Researcher: The target is a bacterial YcfA-like protein: MTKIDKLIARLLAKPKDLTFDELVAIFKSFGFEVGNKGKTSGSRVEFYSEELDISFYTHKPHPSSIVKSYVIKEVIVFLKEKELL

The starting antibody Fv, numbered sequentially along each chain, is: VH: DVQLQESGPSLVKPSQTLSLTCSVTGDSLTSKVNSWIRKFPGNRLEYMGYVYGEVVRYYNPSLKSRISITRDTSKNQYYLDLNSVTTEDTATYYCANGLPGYWGQGTLVTVSA VL: DIVLTQSPATLSVTPGNSVSLSCRASQSVSNKLHWYQQKSHESPRLLIKYASTLESGIPSRFRGRGRGTRFRLSINSVETEDFGMYFCQQTSKLPFTFGGGTKLEIK

The two are predicted to dock like this:
Amino acid sequence: MTKIDKLIARLLAKPKDLTFDELVAIFKSFGFEVGNKGKTSGSRVEFYSEELDISFYTHKPHPSSIVKSYVIKEVIVFLKEKELL
Amino acid sequence: DVQLQESGPSLVKPSQTLSLTCSVTGDSLTSKVNSWIRKFPGNRLEYMGYVYGEVVRYYNPSLKSRISITRDTSKNQYYLDLNSVTTEDTATYYCANGLPGYWGQGTLVTVSA
Amino acid sequence: DIVLTQSPATLSVTPGNSVSLSCRASQSVSNKLHWYQQKSHESPRLLIKYASTLESGIPSRFRGRGRGTRFRLSINSVETEDFGMYFCQQTSKLPFTFGGGTKLEIK
Repeated sequence: MTKIDKLIARLLAKPKDLTFDELVAIFKSFGFEVGNKGKTSGSRVEFYSEELDISFYTHKPHPSSIVKSYVIKEVIVFLKEKELL
Repeated sequence: DVQLQESGPSLVKPSQTLSLTCSVTGDSLTSKVNSWIRKFPGNRLEYMGYVYGEVVRYYNPSLKSRISITRDTSKNQYYLDLNSVTTEDTATYYCANGLPGYWGQGTLVTVSA
Repeated sequence: DIVLTQSPATLSVTPGNSVSLSCRASQSVSNKLHWYQQKSHESPRLLIKYASTLESGIPSRFRGRGRGTRFRLSINSVETEDFGMYFCQQTSKLPFTFGGGTKLEIK
């Protein structure tokens, strides 16, 4: 079982301690790139796949690095809806 | 400039596994969707599936448990395995890089006893 | 599955004249409709991506338009090298699907 496989399994378990860096690694394993949107939104983040022409938008967690539970649920829904899971 | 070449047997017997290789030059396998498509006699095209990123695989439900698409990034190659073939799997098989993108020349595979 | 219906099935044209090819989708594909050309014994060649974006290296006489369920490929002043098959493909919903093609032939 690879490092990425374990990380995806963690995501699906809906953990309370998933870090933003772990979320970035998950999206990258699905072929997504990450970018930050504008100064006004500061923390706004886009995960996008140019090849599939799809995006997921969220915000960096602040002040902690821990991703909020509702974001994890939204990520899982997104990945399933796009048939990536 | 991306170039693709399909290779493998041109004749396969029913119930066997059809195995094809796509060799890609001019682009990385992991940055693009890498597809298999087939054209049946009569010009109907079917999208078979793809590999993308580190973990993403898609297989057309019409092929469900019969199809496997794998890759070897060190050789810049990806592969099609189609199990339990019948004469209905006779087609020209294409690999493609990008969605939409560039296709190989295609290879005719005939399934015949 | 999204069905793409191309018309006409065959289009005969004298070089120098202009033509328009149709692709209709059974449900909306937004702008995720692409056009390919395939000549005898050649690989399919991408002409237009995302309904209207001309692929690099494709002559400007090719033009795509449409959104949703109705799409057209236009060829202004057809040249002898343009004869062959033309296919549309949708990449909006899996499984991705193709049209049945339009054969462009010399009149």

How does it sit?

Modeller: Every structure and outcome here is computed, with nothing measured in a lab. In CDR-H2, heavy-chain Tyr52 lies against target Gly31, Ser49, Glu51 and Leu52, hydrogen-bonding to Ser49 and the Gly31 backbone. Heavy-chain Glu54 and Val55 pair backbones with target Ser29, while heavy-chain Val56 rests on target Phe30 and Leu84. Heavy-chain Val33 and Leu99 make backbone hydrogen bonds to target Glu51. Light-chain Lys32 and Tyr50 meet target Asp53, and light-chain Leu94 meets target Glu83.

Researcher: Does binding get worse or better with serine in place of heavy-chain Gly53?

Modeller: Worse, the prediction says. Glycine hardly meets the target, whereas serine bonds to the target Ser29 backbone and touches Phe30. But heavy-chain Lys32, Tyr52 and Glu54 lose packing, suggesting that a side chain here disturbs the fit.

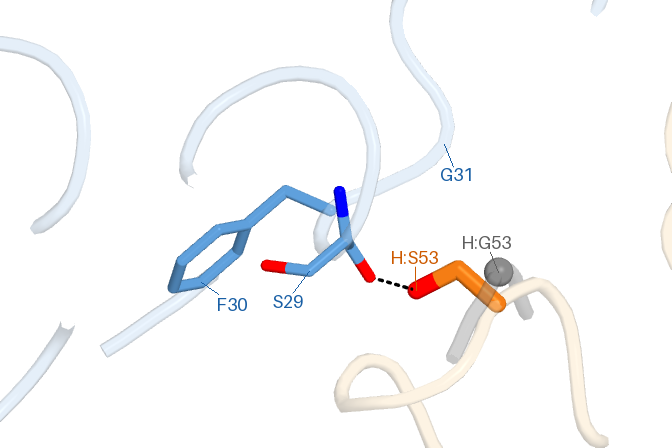
Serine (orange) in place of heavy-chain Gly53 (gray), with target Ser29, Phe30 and Gly31 (blue). Here and below, any dashes link polar atoms that lie close in one sampled model; the text counts only contacts that most of the models share.

Researcher: Is binding better with isoleucine in place of heavy-chain Val33, lysine in place of heavy-chain Leu99 and arginine in place of light-chain Leu94?

Modeller: Not better; it is predicted to be unchanged. Both backbone bonds to target Glu51 survive, isoleucine reaches target Leu52, and arginine forms a salt bridge with target Glu83. Lost packing on target Ser49 and Asp53 may offset this.

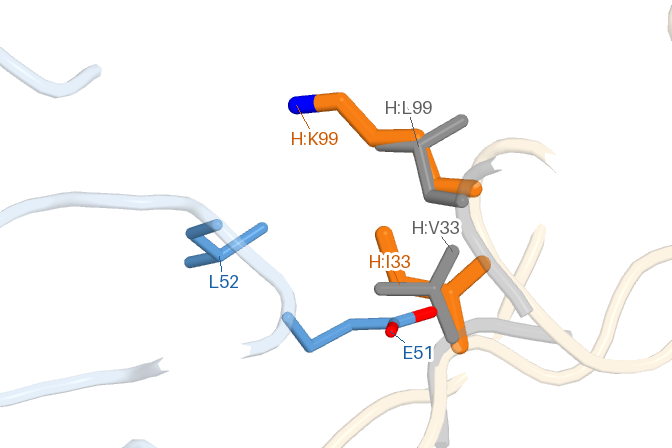
Isoleucine and lysine in place of heavy-chain Val33 and Leu99, with target Glu51 and Leu52.

Researcher: Do asparagine in place of heavy-chain Lys32 and tryptophan in place of heavy-chain Tyr52 gain or lose affinity?

Modeller: They lose much predicted affinity. Both original residues touch target Glu51, and the variant has no reliable placement. Tryptophan may be too bulky for the tyrosine's site, but neither mutation is isolated.

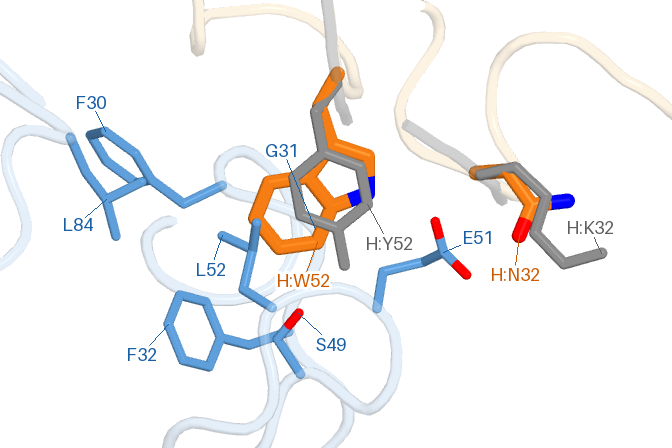
Tryptophan and asparagine in place of heavy-chain Tyr52 and Lys32, overlaid on the earlier pose with target Gly31, Ser49 and Glu51.

Researcher: Is binding enhanced by histidine, aspartate and asparagine in place of heavy-chain Val33, Tyr52 and Gly53?

Modeller: No, modelled binding is greatly diminished. Residues facing target Gly31 and Glu51 change together, and no trustworthy pose emerges. Aspartate might be repelled by target Glu51, though any of these mutations could contribute.

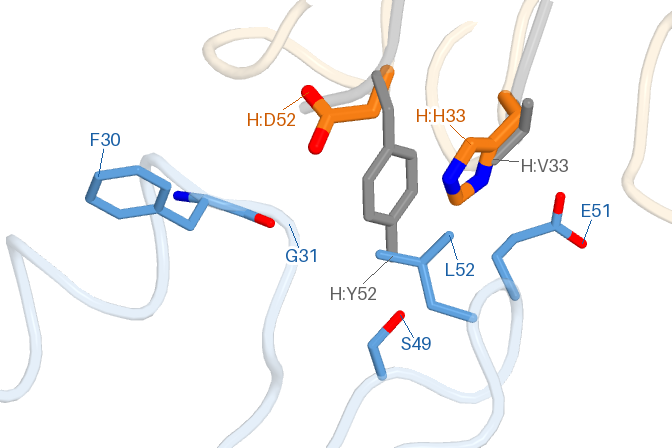
Aspartate and histidine in place of heavy-chain Tyr52 and Val33, overlaid on the earlier pose with target Gly31, Ser49 and Glu51.

Researcher: Will phenylalanine in place of both heavy-chain Tyr52 and light-chain Tyr50 engage the target more strongly?

Modeller: No, less strongly, as computed. Lacking the hydroxyl, heavy-chain Phe52 keeps most packing but loses the hydrogen bonds to target Gly31 and Ser49. Light-chain Phe50 lets go of target Asp53. Either loss could matter.

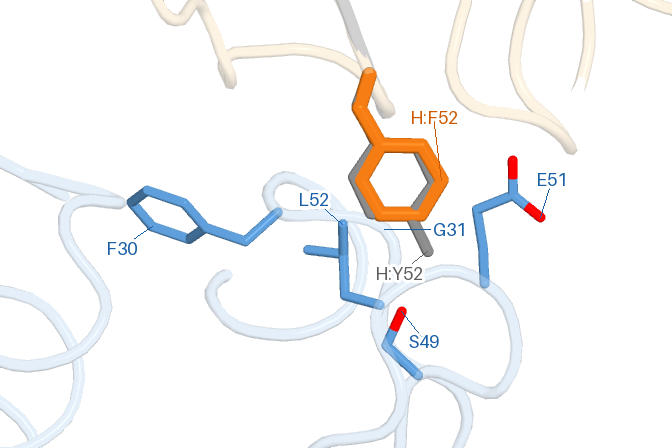
Phenylalanine in place of heavy-chain Tyr52, with target Gly31, Ser49 and Glu51.

Researcher: Is binding worse or better with proline in place of heavy-chain Leu99 and arginine in place of light-chain Leu94?

Modeller: Far worse, by prediction. Arginine again pairs with target Glu83, but proline has no backbone NH, and the bond to target Glu51 disappears. That makes proline the likelier cause.

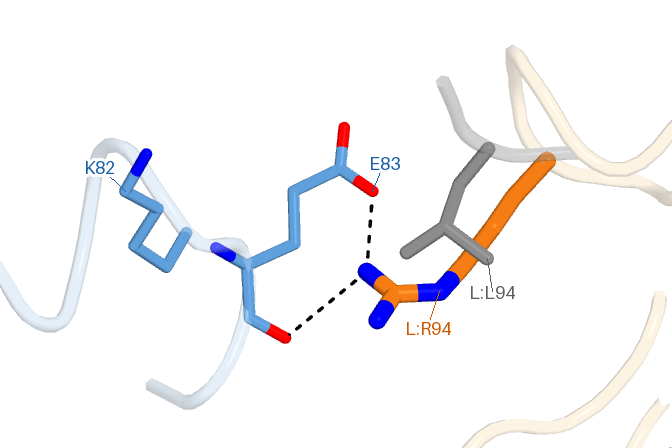
Arginine in place of light-chain Leu94, with target Lys82 and Glu83.

Researcher: Is binding better with tryptophan in place of light-chain Tyr50 and serine in place of light-chain Leu94?

Modeller: No, expected binding is about the same. Tryptophan gives up the contact with target Asp53, while serine trades packing on target Glu83 for a hydrogen bond. The effects may cancel or both be small.

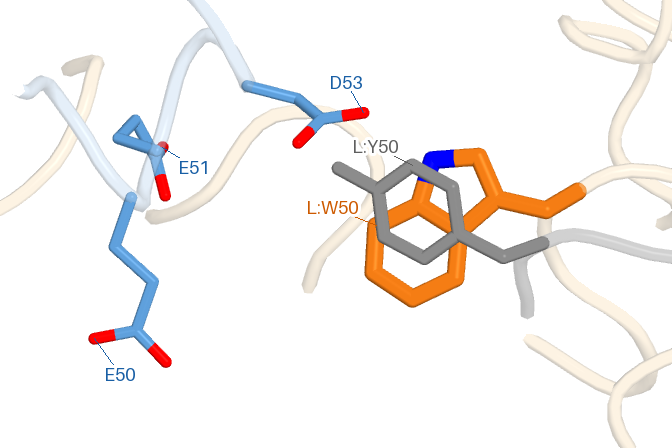
Tryptophan in place of light-chain Tyr50, with target Glu50, Glu51 and Asp53.

Researcher: Does arginine in place of light-chain Lys93 gain or lose affinity?

Modeller: Neither; predicted affinity is conserved. The positive charge remains, and neither side chain holds a lasting contact with the target.

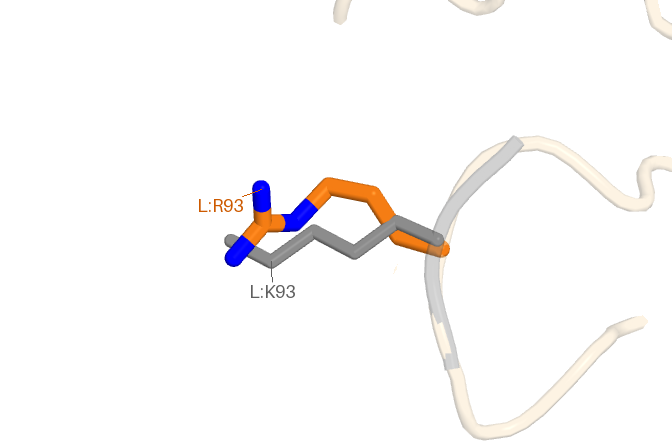
Arginine in place of light-chain Lys93, with no target residue near enough to draw.

Researcher: Is binding enhanced by leucine in place of heavy-chain Tyr52?

Modeller: No, computed binding is diminished. Leucine still touches target Gly31 and Leu52 but loses Ser49, Glu51 and both hydrogen bonds. Hydrophobicity alone apparently cannot replace tyrosine's reach and hydroxyl.

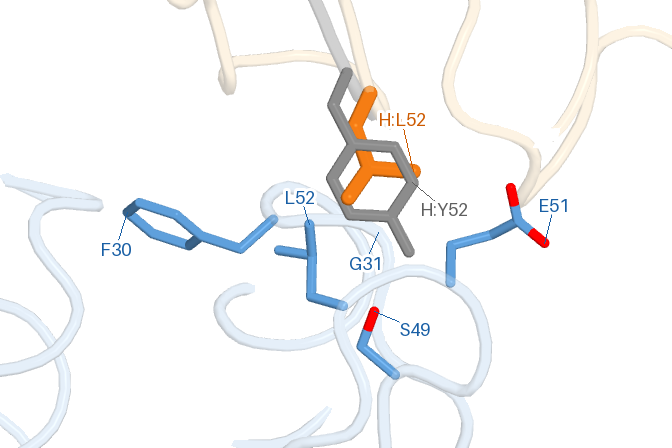
Leucine in place of heavy-chain Tyr52, with target Gly31, Ser49 and Leu52.

Researcher: Will asparagine in place of light-chain Leu94 engage the target more strongly?

Modeller: Yes, more strongly, as modelled. Asparagine keeps leucine's packing against target Glu83 and adds a hydrogen bond, so an amide seems the better partner for that carboxylate. This variant replaces the start as the best design so far.

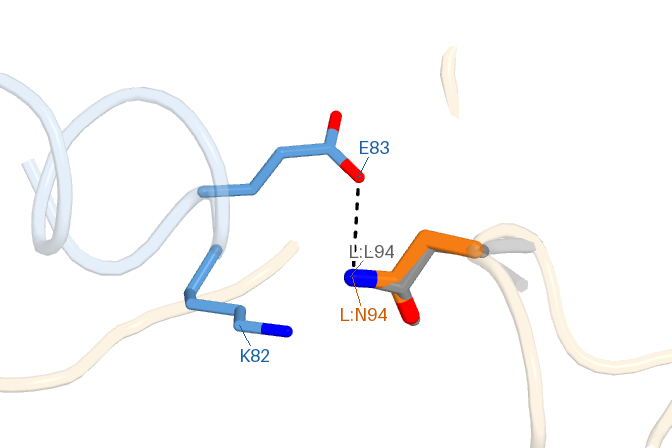
Asparagine in place of light-chain Leu94, with target Lys82 and Glu83.

Researcher: From there, does binding get worse or better with leucine in place of heavy-chain Val56 and aspartate in place of heavy-chain Gly98?

Modeller: Much worse is the prediction, with no dependable pose. Leucine may disrupt valine's fit against target Phe30 and Leu84, or aspartate may repel target Glu51, which the glycine only grazes.

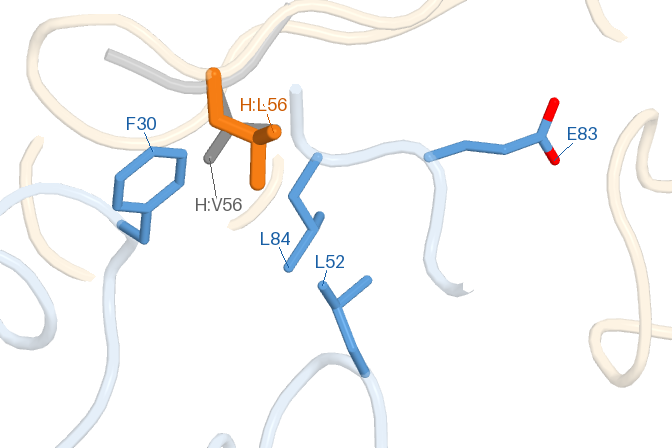
Leucine in place of heavy-chain Val56, overlaid on the earlier pose with target Phe30 and Leu84.

Researcher: Is binding better with just isoleucine in place of heavy-chain Val56?

Modeller: No, it is predicted to be far worse. One extra carbon leaves the complex without a convincing arrangement, suggesting that valine fits snugly against target Phe30 and Leu84.

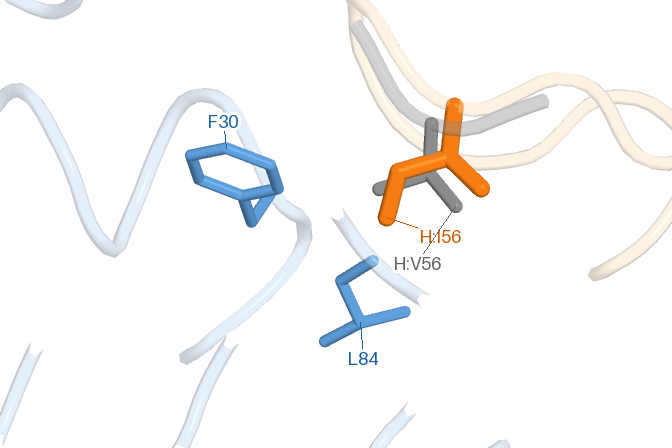
Isoleucine in place of heavy-chain Val56, with target Phe30 and Leu84.

Researcher: Does aspartate in place of heavy-chain Tyr50 gain or lose affinity?

Modeller: It loses a great deal of computed affinity. Tyrosine only brushes target Leu52 and Leu84, and aspartate holds neither. Heavy-chain Arg57 takes up those leucines, while heavy-chain Val55 loses target Ile8 and Ser29. The ring probably supports the loop's shape.

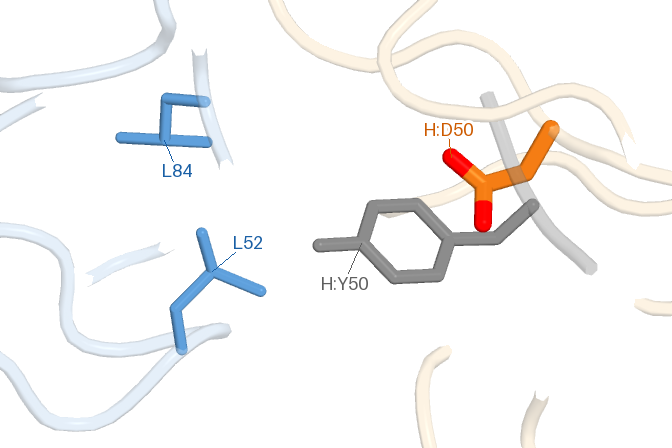
Aspartate in place of heavy-chain Tyr50, with target Leu52 and Leu84.

Researcher: Is binding enhanced by threonine, phenylalanine and tyrosine in place of heavy-chain Gly53, Tyr58 and Leu99?

Modeller: No, predicted binding is diminished. Tyrosine adds packing on target Glu51 and Leu52, and phenylalanine loses a faint contact with target Glu83. Threonine bonds to the target Ser29 backbone, but heavy-chain Glu54 loses its own bond there. This recalls the serine variant, without proving threonine responsible.

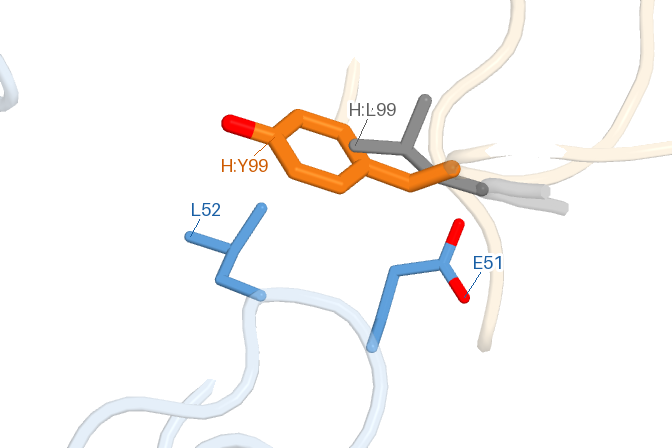
Tyrosine in place of heavy-chain Leu99, with target Glu51 and Leu52.

Researcher: Will serine in place of heavy-chain Asn34 and arginine in place of light-chain Lys93 engage the target more strongly?

Modeller: Yes, more strongly in the prediction, and both carry forward. Serine, like the asparagine, stays off the target, and arginine only skims target Glu83. Light-chain Asn94 gains a backbone bond to that glutamate, while some contacts with target Ser49 and Asp53 vanish. Arginine alone is neutral in the starting design, so serine or the combination may matter; the contacts don't settle it.

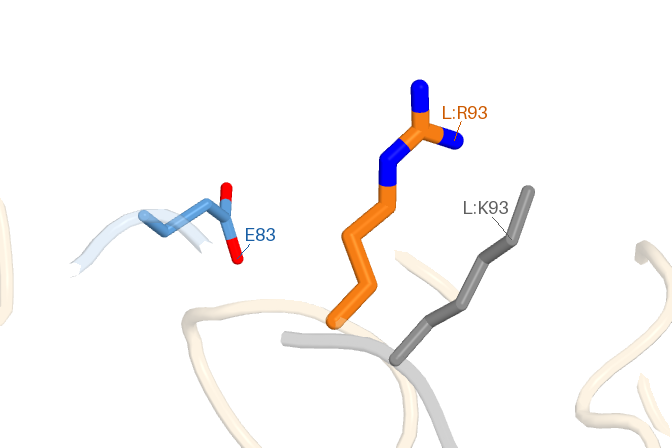
Arginine in place of light-chain Lys93, with target Glu83.

Researcher: Is binding worse or better with phenylalanine and leucine in place of heavy-chain Tyr52 and Val56, plus valine in place of light-chain Tyr50?

Modeller: Far worse, as computed. Phenylalanine forfeits the hydrogen bonds to target Gly31 and Ser49. Leucine still meets target Phe30 and Leu84, perhaps less comfortably, and valine, like the tyrosine, scarcely reaches target Asp53. Renewed bonds from light-chain Lys32 to that aspartate don't compensate.

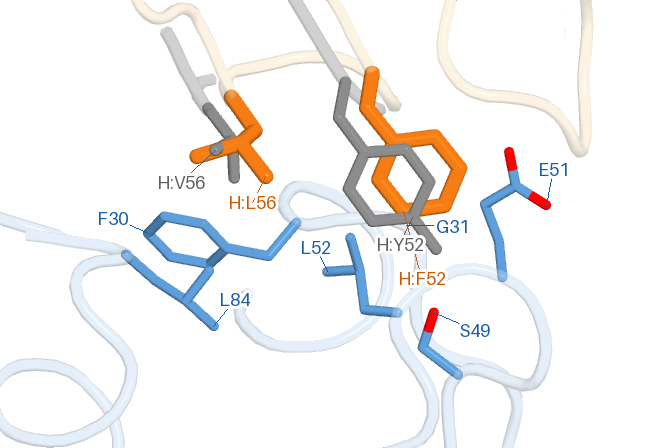
Phenylalanine and leucine in place of heavy-chain Tyr52 and Val56, with target Phe30, Gly31, Ser49 and Leu84.

Researcher: Is binding better with arginine, leucine and tryptophan in place of light-chain Tyr50, Ser92 and Phe96?

Modeller: Better, yes, by prediction, and all three are kept. Arginine turns a glancing contact into packing and a salt bridge with target Asp53. Leucine just reaches target Glu83, and tryptophan, like the phenylalanine, has no stable contact. Charge pairing is a plausible explanation, though no variant isolates it.

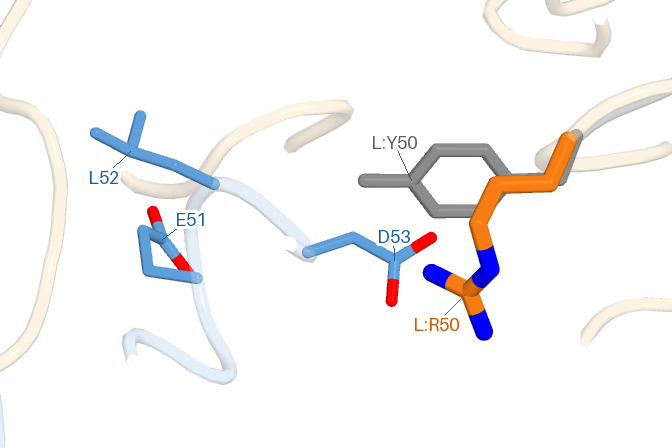
Arginine in place of light-chain Tyr50, with target Glu51, Leu52 and Asp53.

Researcher: Which design is best overall?

Modeller: That last variant: VH: DVQLQESGPSLVKPSQTLSLTCSVTGDSLTSKVSSWIRKFPGNRLEYMGYVYGEVVRYYNPSLKSRISITRDTSKNQYYLDLNSVTTEDTATYYCANGLPGYWGQGTLVTVSA VL: DIVLTQSPATLSVTPGNSVSLSCRASQSVSNKLHWYQQKSHESPRLLIKRASTLESGIPSRFRGRGRGTRFRLSINSVETEDFGMYFCQQTLRNPWTFGGGTKLEIK

It carries heavy-chain Ser34 and light-chain Arg50, Leu92, Arg93, Asn94 and Trp96, and its predicted binding is far better than the start's. In its confidently modelled interface, light-chain Arg93 also forms a salt bridge with target Glu81.

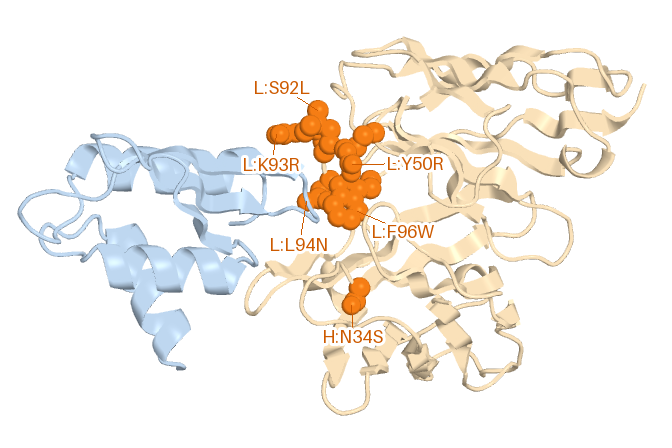
The final complex, with the target pale blue, the binder pale orange and mutated side chains as orange spheres.

Researcher: What does this target want from a binder?

Modeller: The predictions favor a conserved heavy-chain core: Tyr52 for its ring and hydroxyl, Gly53 for its small size, Val56 for its close hydrophobic fit and Tyr50 as likely support. They favor backbone bonds from heavy-chain positions 54 and 55 to target Ser29, and from 33 and 99 to target Glu51. Avoid enlarging heavy-chain positions 53 or 56, or putting aspartate at heavy-chain 50 or, probably, proline at 99. The room for improvement appears to lie mainly opposite the target's acidic residues, with an amide at light-chain 94 for Glu83 and, less certainly, arginines at light-chain 50 and 93 for Asp53 and Glu81.